Substitutions in an antibody Fv against a flagellar FlbD family protein

The target was a flagellar FlbD family protein from Thermoleophilia, possibly a single domain of it: MITLHKLSGAAFVLNADLIETVESTPDTLITLVDRRRFMVAESVEDVVDAFTRYRRNVMNTPFMSGTMTAAEMAAS

The starting Fv, numbered sequentially along each chain, was: VH: EVHLQQSGPELVKPGASVKMSCKTSGYGSTSNVIHWMKQSHGKSLEWIGGISLKSGKTTYNQKFKVRATLTVGRSSSTAYMDLRSLTSEDSAVYYCVREVFIRGDSILVWGAGTTVTVSS VL: DIVLTQSPGSLTVSLGQRATISCRASESLRLADLELLHWYQQKPGQSPKLLIYRASNLNFGIPARFNGSGSGTDFALTINPVEADDVATYFCQQSVREPLTFGGGTKLEIK

The predicted pose of the binder on its target:
């Protein structure tokens, strides 16, 4: 789930796994796989960033074996 | 960094109109929407409405919809608020506010405010 | 509209003591597992400054002596220890439902 904001500033929660497309029209329009559409205050880049963090958290392993890769250190 | 530059103070008579501006500058992950807030002296804040800098679409607090009009200038970097039929109750500081989205969180960037004084 | 009721209206404390400010909402501010209540500080002649977002998250650059708590309809901002720089008015704000609304404010003063 990701939190997004209507143009009024009011928040709502979206199942990010249902997102099909994110477009600038010129406001940001999210289209779900079931054709439902949402206009949001976030930029396209903000929505992509939120989705990327969502996917990282879903796929993240809760335990590390005591070492980090160079990429992981650079990302922190 | 995002900056909001608001127009200077206004002194007007009851029944008049005022138009104030809010120019946004700077780079960052930010909302397309400028919000407007009213604060009467020594009181809390009220949300007036918001406008998309890109589309010009508006949302309004119903309390203000009759007398407030939000618009966007040609450059999509300046938002305007026109307040009509002013009374002494409209004497306030008016802020423009822009959301900045960082790591999925929203923080607000506030202008310095435009002081409107309605006096006879 | 969601009404936010702050208490007290004003508060006077000694330096180094704890100050607690309450915000009560007329309906739940919960969205899924998020609490959409935010706290602002406003010093005289200045625009508001975000302190706490989503009830308990400290905004960037805000000292750890500020703490937000609560859920549902009952929220609190705690300042411990209070320092001279904390003389200000504090507001809660909800982002669950249009129109966005603010609490009436709590003025903090130092003895």
């Amino acid at each position: 789930m990701i939190t997004l904001h209507k143009l009024s500033g009011a928040a709502f929660v979206l199942n990010a796994d249902l997102i099909e497309t994110v477009e600038s029209t010129p406001d940001t329009l999210i289209t779900l796989v079931d054709r439902r559409r949402f206009m949001v205050a976030e930029s396209v880049e903000d929505v992509v960033d939120a989705f990327t963090r969502y996917r990282r958290n879903v796929m993240n392993t809760p335990f590390m074996s005591g070492t980090m890769t160079a990429a992981e250190m650079a990302a922190s | 960094e995002v900056h909001l530059q608001q127009s200077g103070p206004e002194l007007v008579k009851p029944g008049a109109s005022v138009k104030m501006s809010c120019k946004t500058s700077g780079y960052g992950s930010t909302s397309n929407v400028i919000h407007w807030m009213k604060q009467s002296h020594g009181k809390s804040l009220e949300w007036i409405g918001g406008i998309s800098l890109k589309s010009g679409k508006t949302t309004y607090n119903q309390k203000f919809k009759v007398r407030a009009t939000l618009t966007v200038g040609r450059s999509s970097s300046t938002a305007y608020m026109d307040l009509r039929s002013l009374t002494s109750e409209d004497s306030a500081v008016y802020y423009c506010v822009r959301e900045v989205f960082i790591r999925g969180d929203s923080i607000l960037v506030w202008g310095a405010g435009t002081t409107v004084t309605v006096s006879s | 509209d969601i009404v936010l009721t702050q208490s007290p209206g004003s508060l006077t404390v000694s330096l180094g003591q704890r100050a607690t400010i309450s915000c009560r909402a007329s309906e739940s501010l919960r969205l899924a597992d998020l609490e959409l209540l935010h706290w602002y500080q406003q010093k005289p002649g200045q625009s508001p400054k975000l302190l706490i977002y989503r009830a308990s998250n400290l905004n960037f650059g805000i000292p750890a002596r500020f703490n937000g708590s609560g859920s549902g309809t009952d929220f609190a901002l705690t300042i411990n220890p209070v320092e001279a720089d904390d003389v200000a008015t504090y507001f809660c704000q909800q982002s669950v439902r249009e129109p966005l609304t603010f609490g009436g404010g709590t003025k903090l003063e130092i003895k």

All structures and binding effects here, however plausible, were computed rather than measured.

The first mutant was H:H35S/H:G104W (H: and L: mark the binder's heavy and light chains; unprefixed residues are the target's). In the parent, H:H35 of CDR-H1 rested against S8, and H:G104 of CDR-H3 grazed R53. With these substitutions in place, the binder was predicted to underperform the parent by far. No reliable pose emerged, so a lost S8 contact and crowding by tryptophan remained only possible explanations.

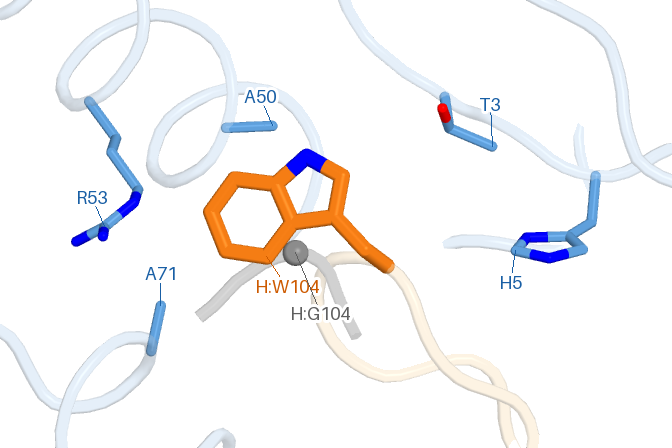
H:G104W near target H5 and R53, with the old side chain gray, the new one orange and target residues blue. The close-ups each come from a single predicted structure, whose polar contacts are dashed; the text goes by what most predictions agree on, which may be fewer bonds.

H:S31H/L:L36F changed the first CDR of each chain. H:S31 had hydrogen-bonded to the A41 backbone, while L:L36 only brushed A11. The predicted consequence was strengthened binding, and this mutant became the parent. L:F36 packed against T3 and A11, and L:A32 gained V13. H:H31 made no lasting contact, the H:S29 hydrogen bond to D46 disappeared, and L:L34 loosened from T3. A broad ring covering the target's strands plausibly outweighed these losses, although neither substitution was tested alone.

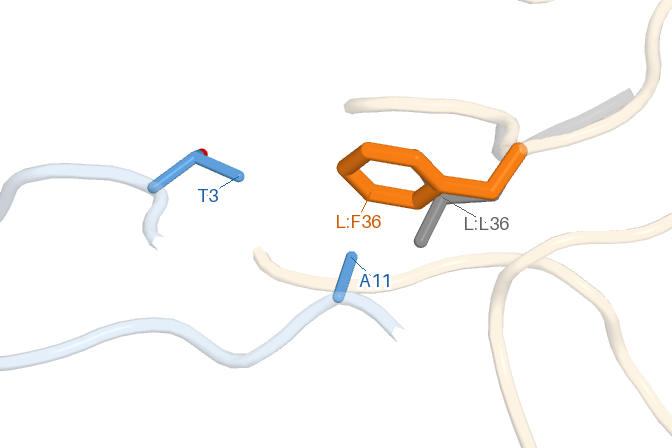
L:L36F beside target T3 and A11.

In H:S29Q/H:S55I, the first serine had no stable contact, whereas H:S55 of CDR-H2 lay against P26 and hydrogen-bonded to D27. The binder carrying this pair fell far short of the parent in predicted binding and could not be placed with confidence. Isoleucine has no hydroxyl to offer a carboxylate, which may have contributed.

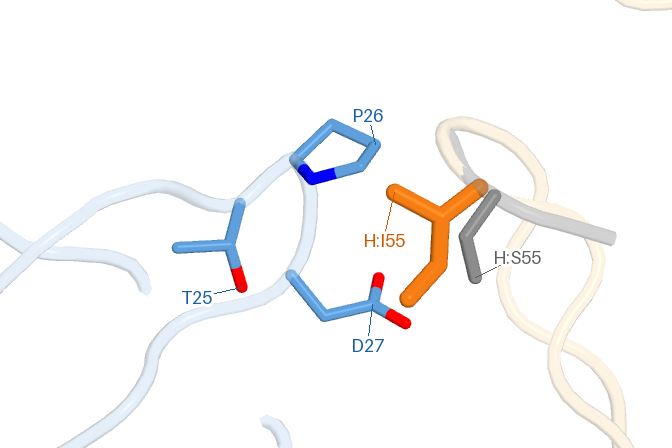
H:S55I laid onto the parent's pose, near target P26 and D27.

H:G104R/H:S106L altered CDR-H3, where the glycine skimmed H5 and R53 and the serine packed against H5. This variant was expected to associate far less readily than the parent. H:L106 kept the H5 contact, but H:R104 sat close to the likewise positive R53, and H:V33 lost A41. Repulsion was a plausible cause, though the earlier tryptophan mutant suggested that size, or losing glycine's flexibility, could also matter.

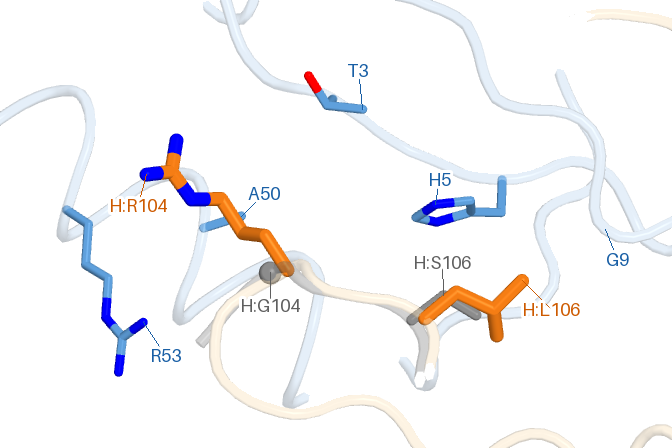
H:G104R/H:S106L near target H5 and R53.

H:F101R/L:E98Q touched both third CDRs. H:F101 had packed against H5, A41 and E42, and L:E98 had both nestled against S8 and hydrogen-bonded to it. With the pair in place, modelled binding dropped far below the parent's, leaving no dependable pose. Arginine might seem suited to the acidic E42 and D46, but it lacks the ring's broad nonpolar face. Removing the charge at L:98 could also have weakened the bond to S8.

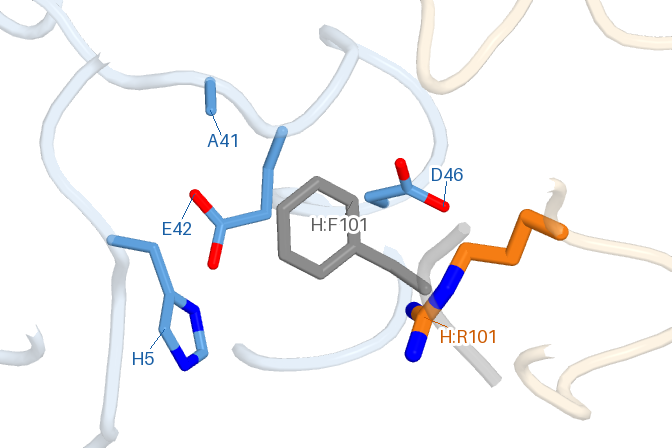
H:F101R laid onto the parent's pose, among target H5, A41, E42 and D46.

The next mutant was H:I34L/H:K57R/H:E99Q. H:I34 had no persistent contact, H:K57 of CDR-H2 leaned on L7, and H:E99 lightly touched H5, G9 and A41. The predicted consequence was roughly preserved binding, and the parent was retained. H:R57 kept L7 and added a salt bridge to D27, while contacts at the other two sites were unchanged. Either the bridge was worth little or the accompanying substitutions offset it.

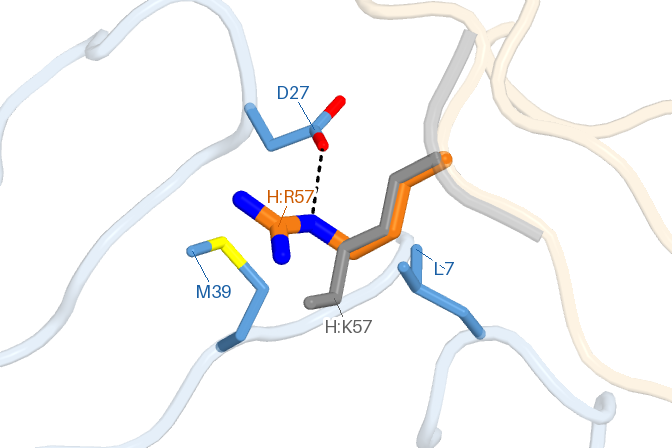
H:K57R near target L7, D27 and M39.

H:V33I/H:F101Y/L:R97K was chemically conservative. H:V33 had packed against A41, H:F101 against H5, A41 and E42, and L:R97 had just reached A10. This binder was predicted to underperform the parent by a wide margin. H:I33 added L7, and H:H31 gained A41 and E42, while H:Y101 traded A41 for D46 and L:K97 lost touch with the target. The contacts did not readily explain so large a drop.

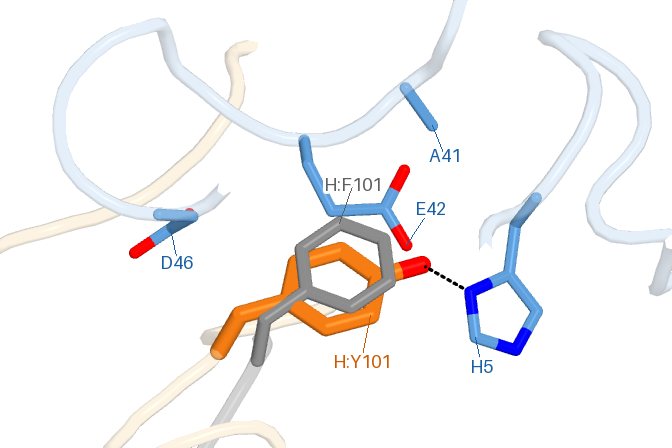
H:F101Y among target H5, A41, E42 and D46.

In H:T30N/H:K54Y/H:E99T, the original threonine grazed S43, the CDR-H2 lysine lay on P26, and the glutamate skimmed H5, G9 and A41. The variant was computed to associate much less readily than the parent. H:N30 and H:Y54 kept their predecessors' contacts, but H:T99 made no steady ones and H:V33 lost A41. The shorter, branched threonine may have supported this region less well than glutamate or glutamine.

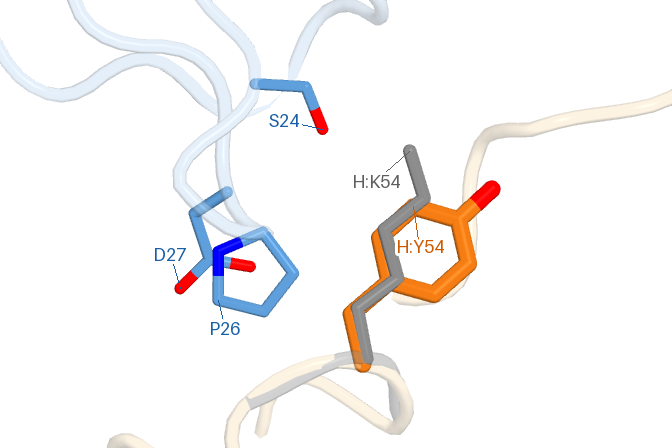
H:K54Y near target P26 and D27.

H:F101R/H:R103K/L:E98Y replaced the ring against H5, A41 and E42, the CDR-H3 arginine whose backbone hydrogen-bonded to R53, and the glutamate bonded to S8. With all three in place, the binder appeared far weaker than the parent in the prediction and had no convincing pose. Lysine could in principle keep a backbone bond, so suspicion fell more on the two positions shared with H:F101R/L:E98Q.

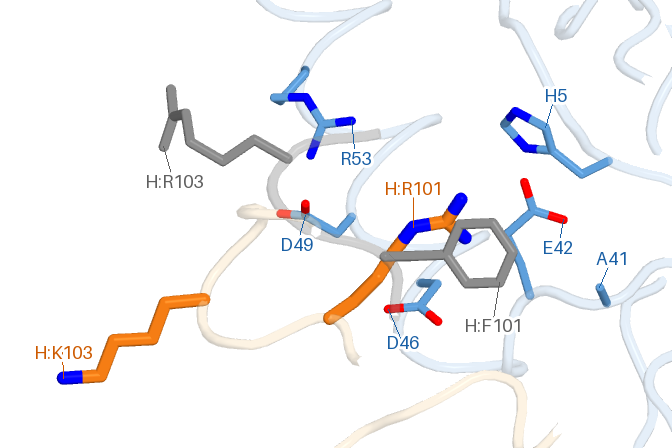
H:F101R/H:R103K laid onto the parent's pose, near target H5, E42, D46 and R53.

H:S55R/L:E98N changed two hydrogen-bonding residues, the serine partnering D27 beside P26 and the glutamate partnering S8. The predicted consequence was greatly weakened binding, without a trustworthy pose. Arginine complements D27 in charge but, like isoleucine, may have been too large here. Asparagine, shorter than glutamate and neutral, may have served S8 poorly.

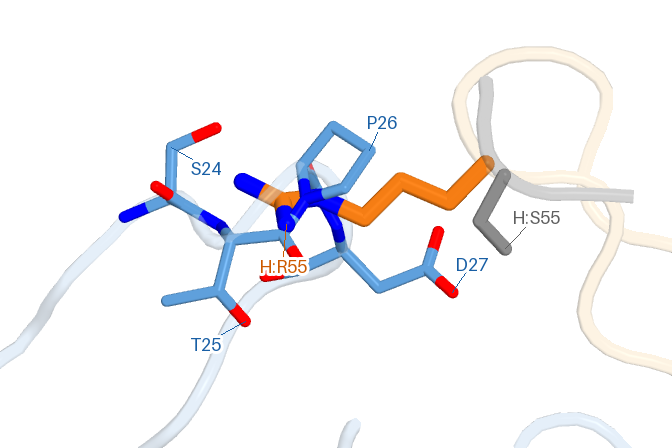
H:S55R laid onto the parent's pose, near target P26 and D27.

H:F101R/H:D105H/L:L31M again replaced the ring on H5, A41 and E42. H:D105 had no regular contact, and L:L31 of CDR-L1 brushed A11, F12 and V13. The binder carrying this set lagged far behind the parent in modelled binding, and its placement was uncertain. Because L:E98 was intact this time, the case against H:F101R grew, though it remained an inference.

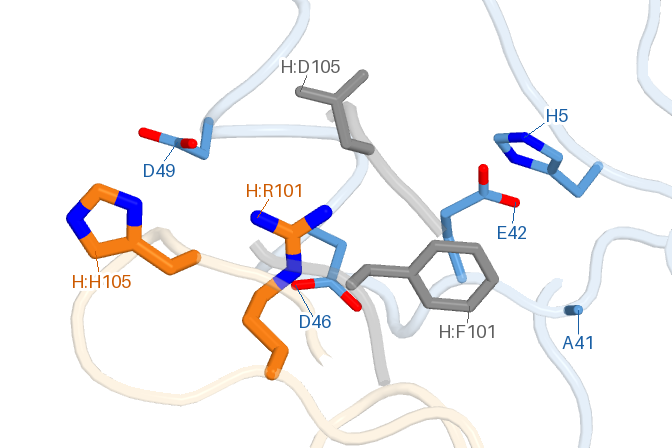
H:F101R/H:D105H laid onto the parent's pose, near target E42, D46 and D49.

In H:H35M/H:K54L/H:F101N, the outgoing residues had packed against S8, against P26, and against H5, A41 and E42, respectively. The variant was expected to associate less readily than the parent, a clear but not drastic loss. H:L54 kept P26, H:M35 only grazed S8 and G9, and H:N101 packed against D46 alone. H:S106 also lost H5. Meanwhile H:S29 regained its bond to D46 and H:H31 picked up A41 and E42, perhaps partly compensating for the missing ring.

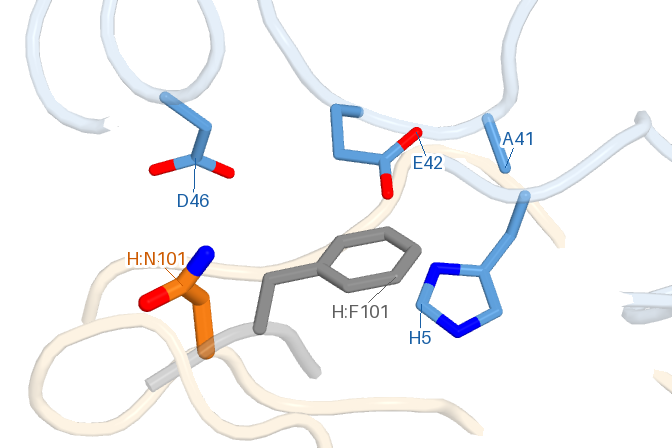
H:F101N near target H5, A41, E42 and D46.

H:K57R/L:L31W/L:F36D altered the lysine on L7, the leucine skimming A11, F12 and V13, and the phenylalanine covering T3 and A11. With these in place, the binder was predicted to fall far below the parent, and no pose was credible. H:K57R had been tolerated before, which pointed toward the light chain. Aspartate would put a charge against a largely nonpolar patch, and tryptophan might crowd the strand.

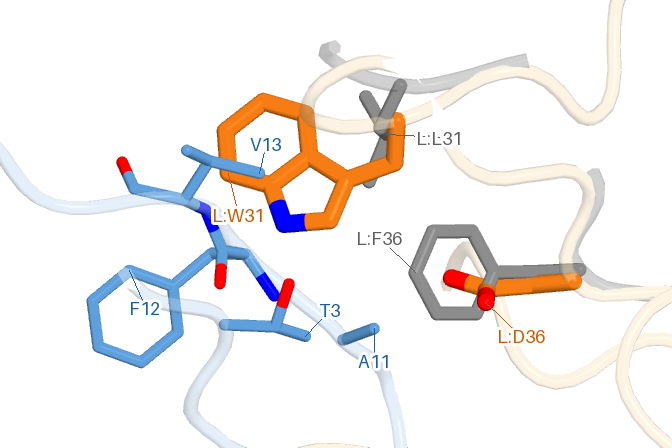
L:L31W/L:F36D laid onto the parent's pose, near target T3, A11, F12 and V13.

H:F101S/L:L34M/L:L100A changed the ring on H5, A41 and E42, a CDR-L1 leucine grazing T3, and a CDR-L3 leucine packed against G9. The computed consequence was sharply weakened binding, with no settled pose. Shrinking both H:F101 and L:L100 probably removed too much packing surface, particularly as G9 has no side chain to fill a gap.

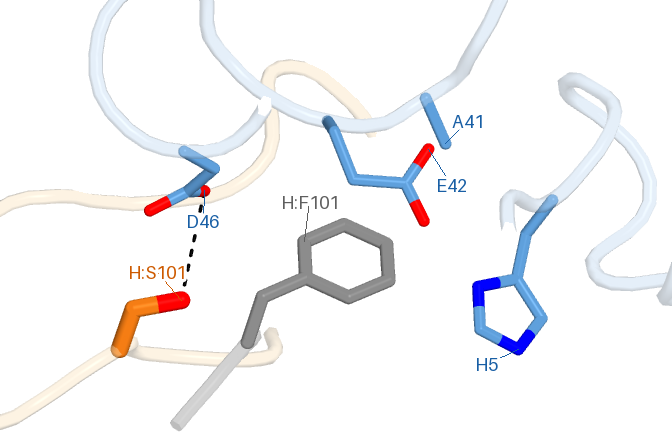
H:F101S near target H5, A41, E42 and D46.

In H:K57R/H:L108F/L:S95T, the lysine had rested on L7, H:L108 of CDR-H3 had no lasting contact, and L:S95 of CDR-L3 had made a backbone-to-backbone hydrogen bond with A11. This binder outperformed the parent in predicted binding and replaced it. H:R57 again kept L7 and bridged to D27, L:T95 preserved the backbone bond, and H:F108 had no steady target contact. Since the same bridge had earlier brought no net gain, it could not take sole credit. The other substitutions may have helped by steadying their loops.

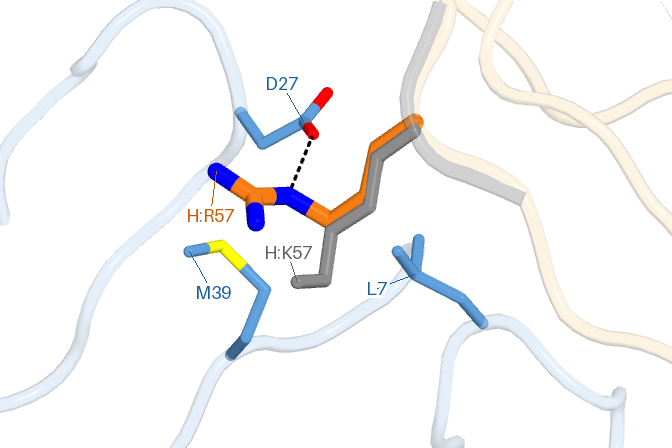
H:K57R beside target L7, D27 and M39.

The best design overall thus carried H:S31H/H:K57R/H:L108F/L:L36F/L:S95T. It was predicted to bind far better than the starting Fv, with moderate confidence in its interface.

Its sequence was: VH: EVHLQQSGPELVKPGASVKMSCKTSGYGSTHNVIHWMKQSHGKSLEWIGGISLKSGRTTYNQKFKVRATLTVGRSSSTAYMDLRSLTSEDSAVYYCVREVFIRGDSIFVWGAGTTVTVSS VL: DIVLTQSPGSLTVSLGQRATISCRASESLRLADLEFLHWYQQKPGQSPKLLIYRASNLNFGIPARFNGSGSGTDFALTINPVEADDVATYFCQQTVREPLTFGGGTKLEIK

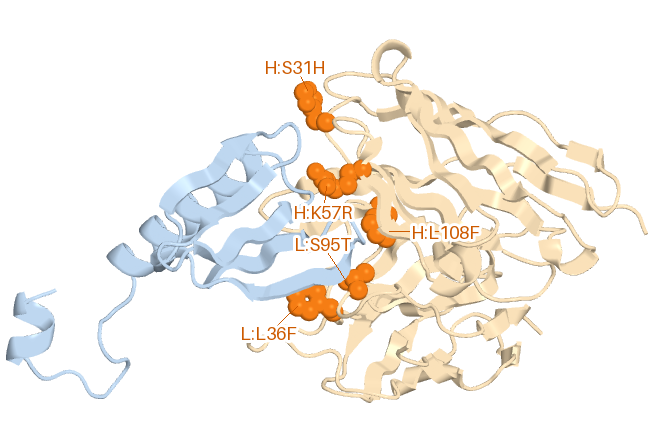
The final complex, with the target pale blue, the binder pale orange and side chains differing from the start as orange spheres.

Taken together, the predictions favored nonpolar cover for the target's strands: phenylalanine at L:36 over T3 and A11, L:L31 and L:A32 against V13, and L:L100 on G9, with a backbone bond from L:95 to A11. They also favored phenylalanine at H:101 against H5, A41, E42 and D46. Every mutant replacing it had weaker predicted binding, even with tyrosine, though always alongside other substitutions.

At the target's loops, the preferred arrangement had H:H35, H:W47 and H:T59 around S8, with glutamate at L:98 hydrogen-bonding to it. D27 was met by small hydroxyl side chains at H:52 and H:55 and by arginine at H:57, which also packed on L7. The predictions argued against bulk at H:55, a large or positive residue at H:104 near R53, a charge at L:36, and replacing L:E98. Since no substitution was tested alone, these remained inferred preferences.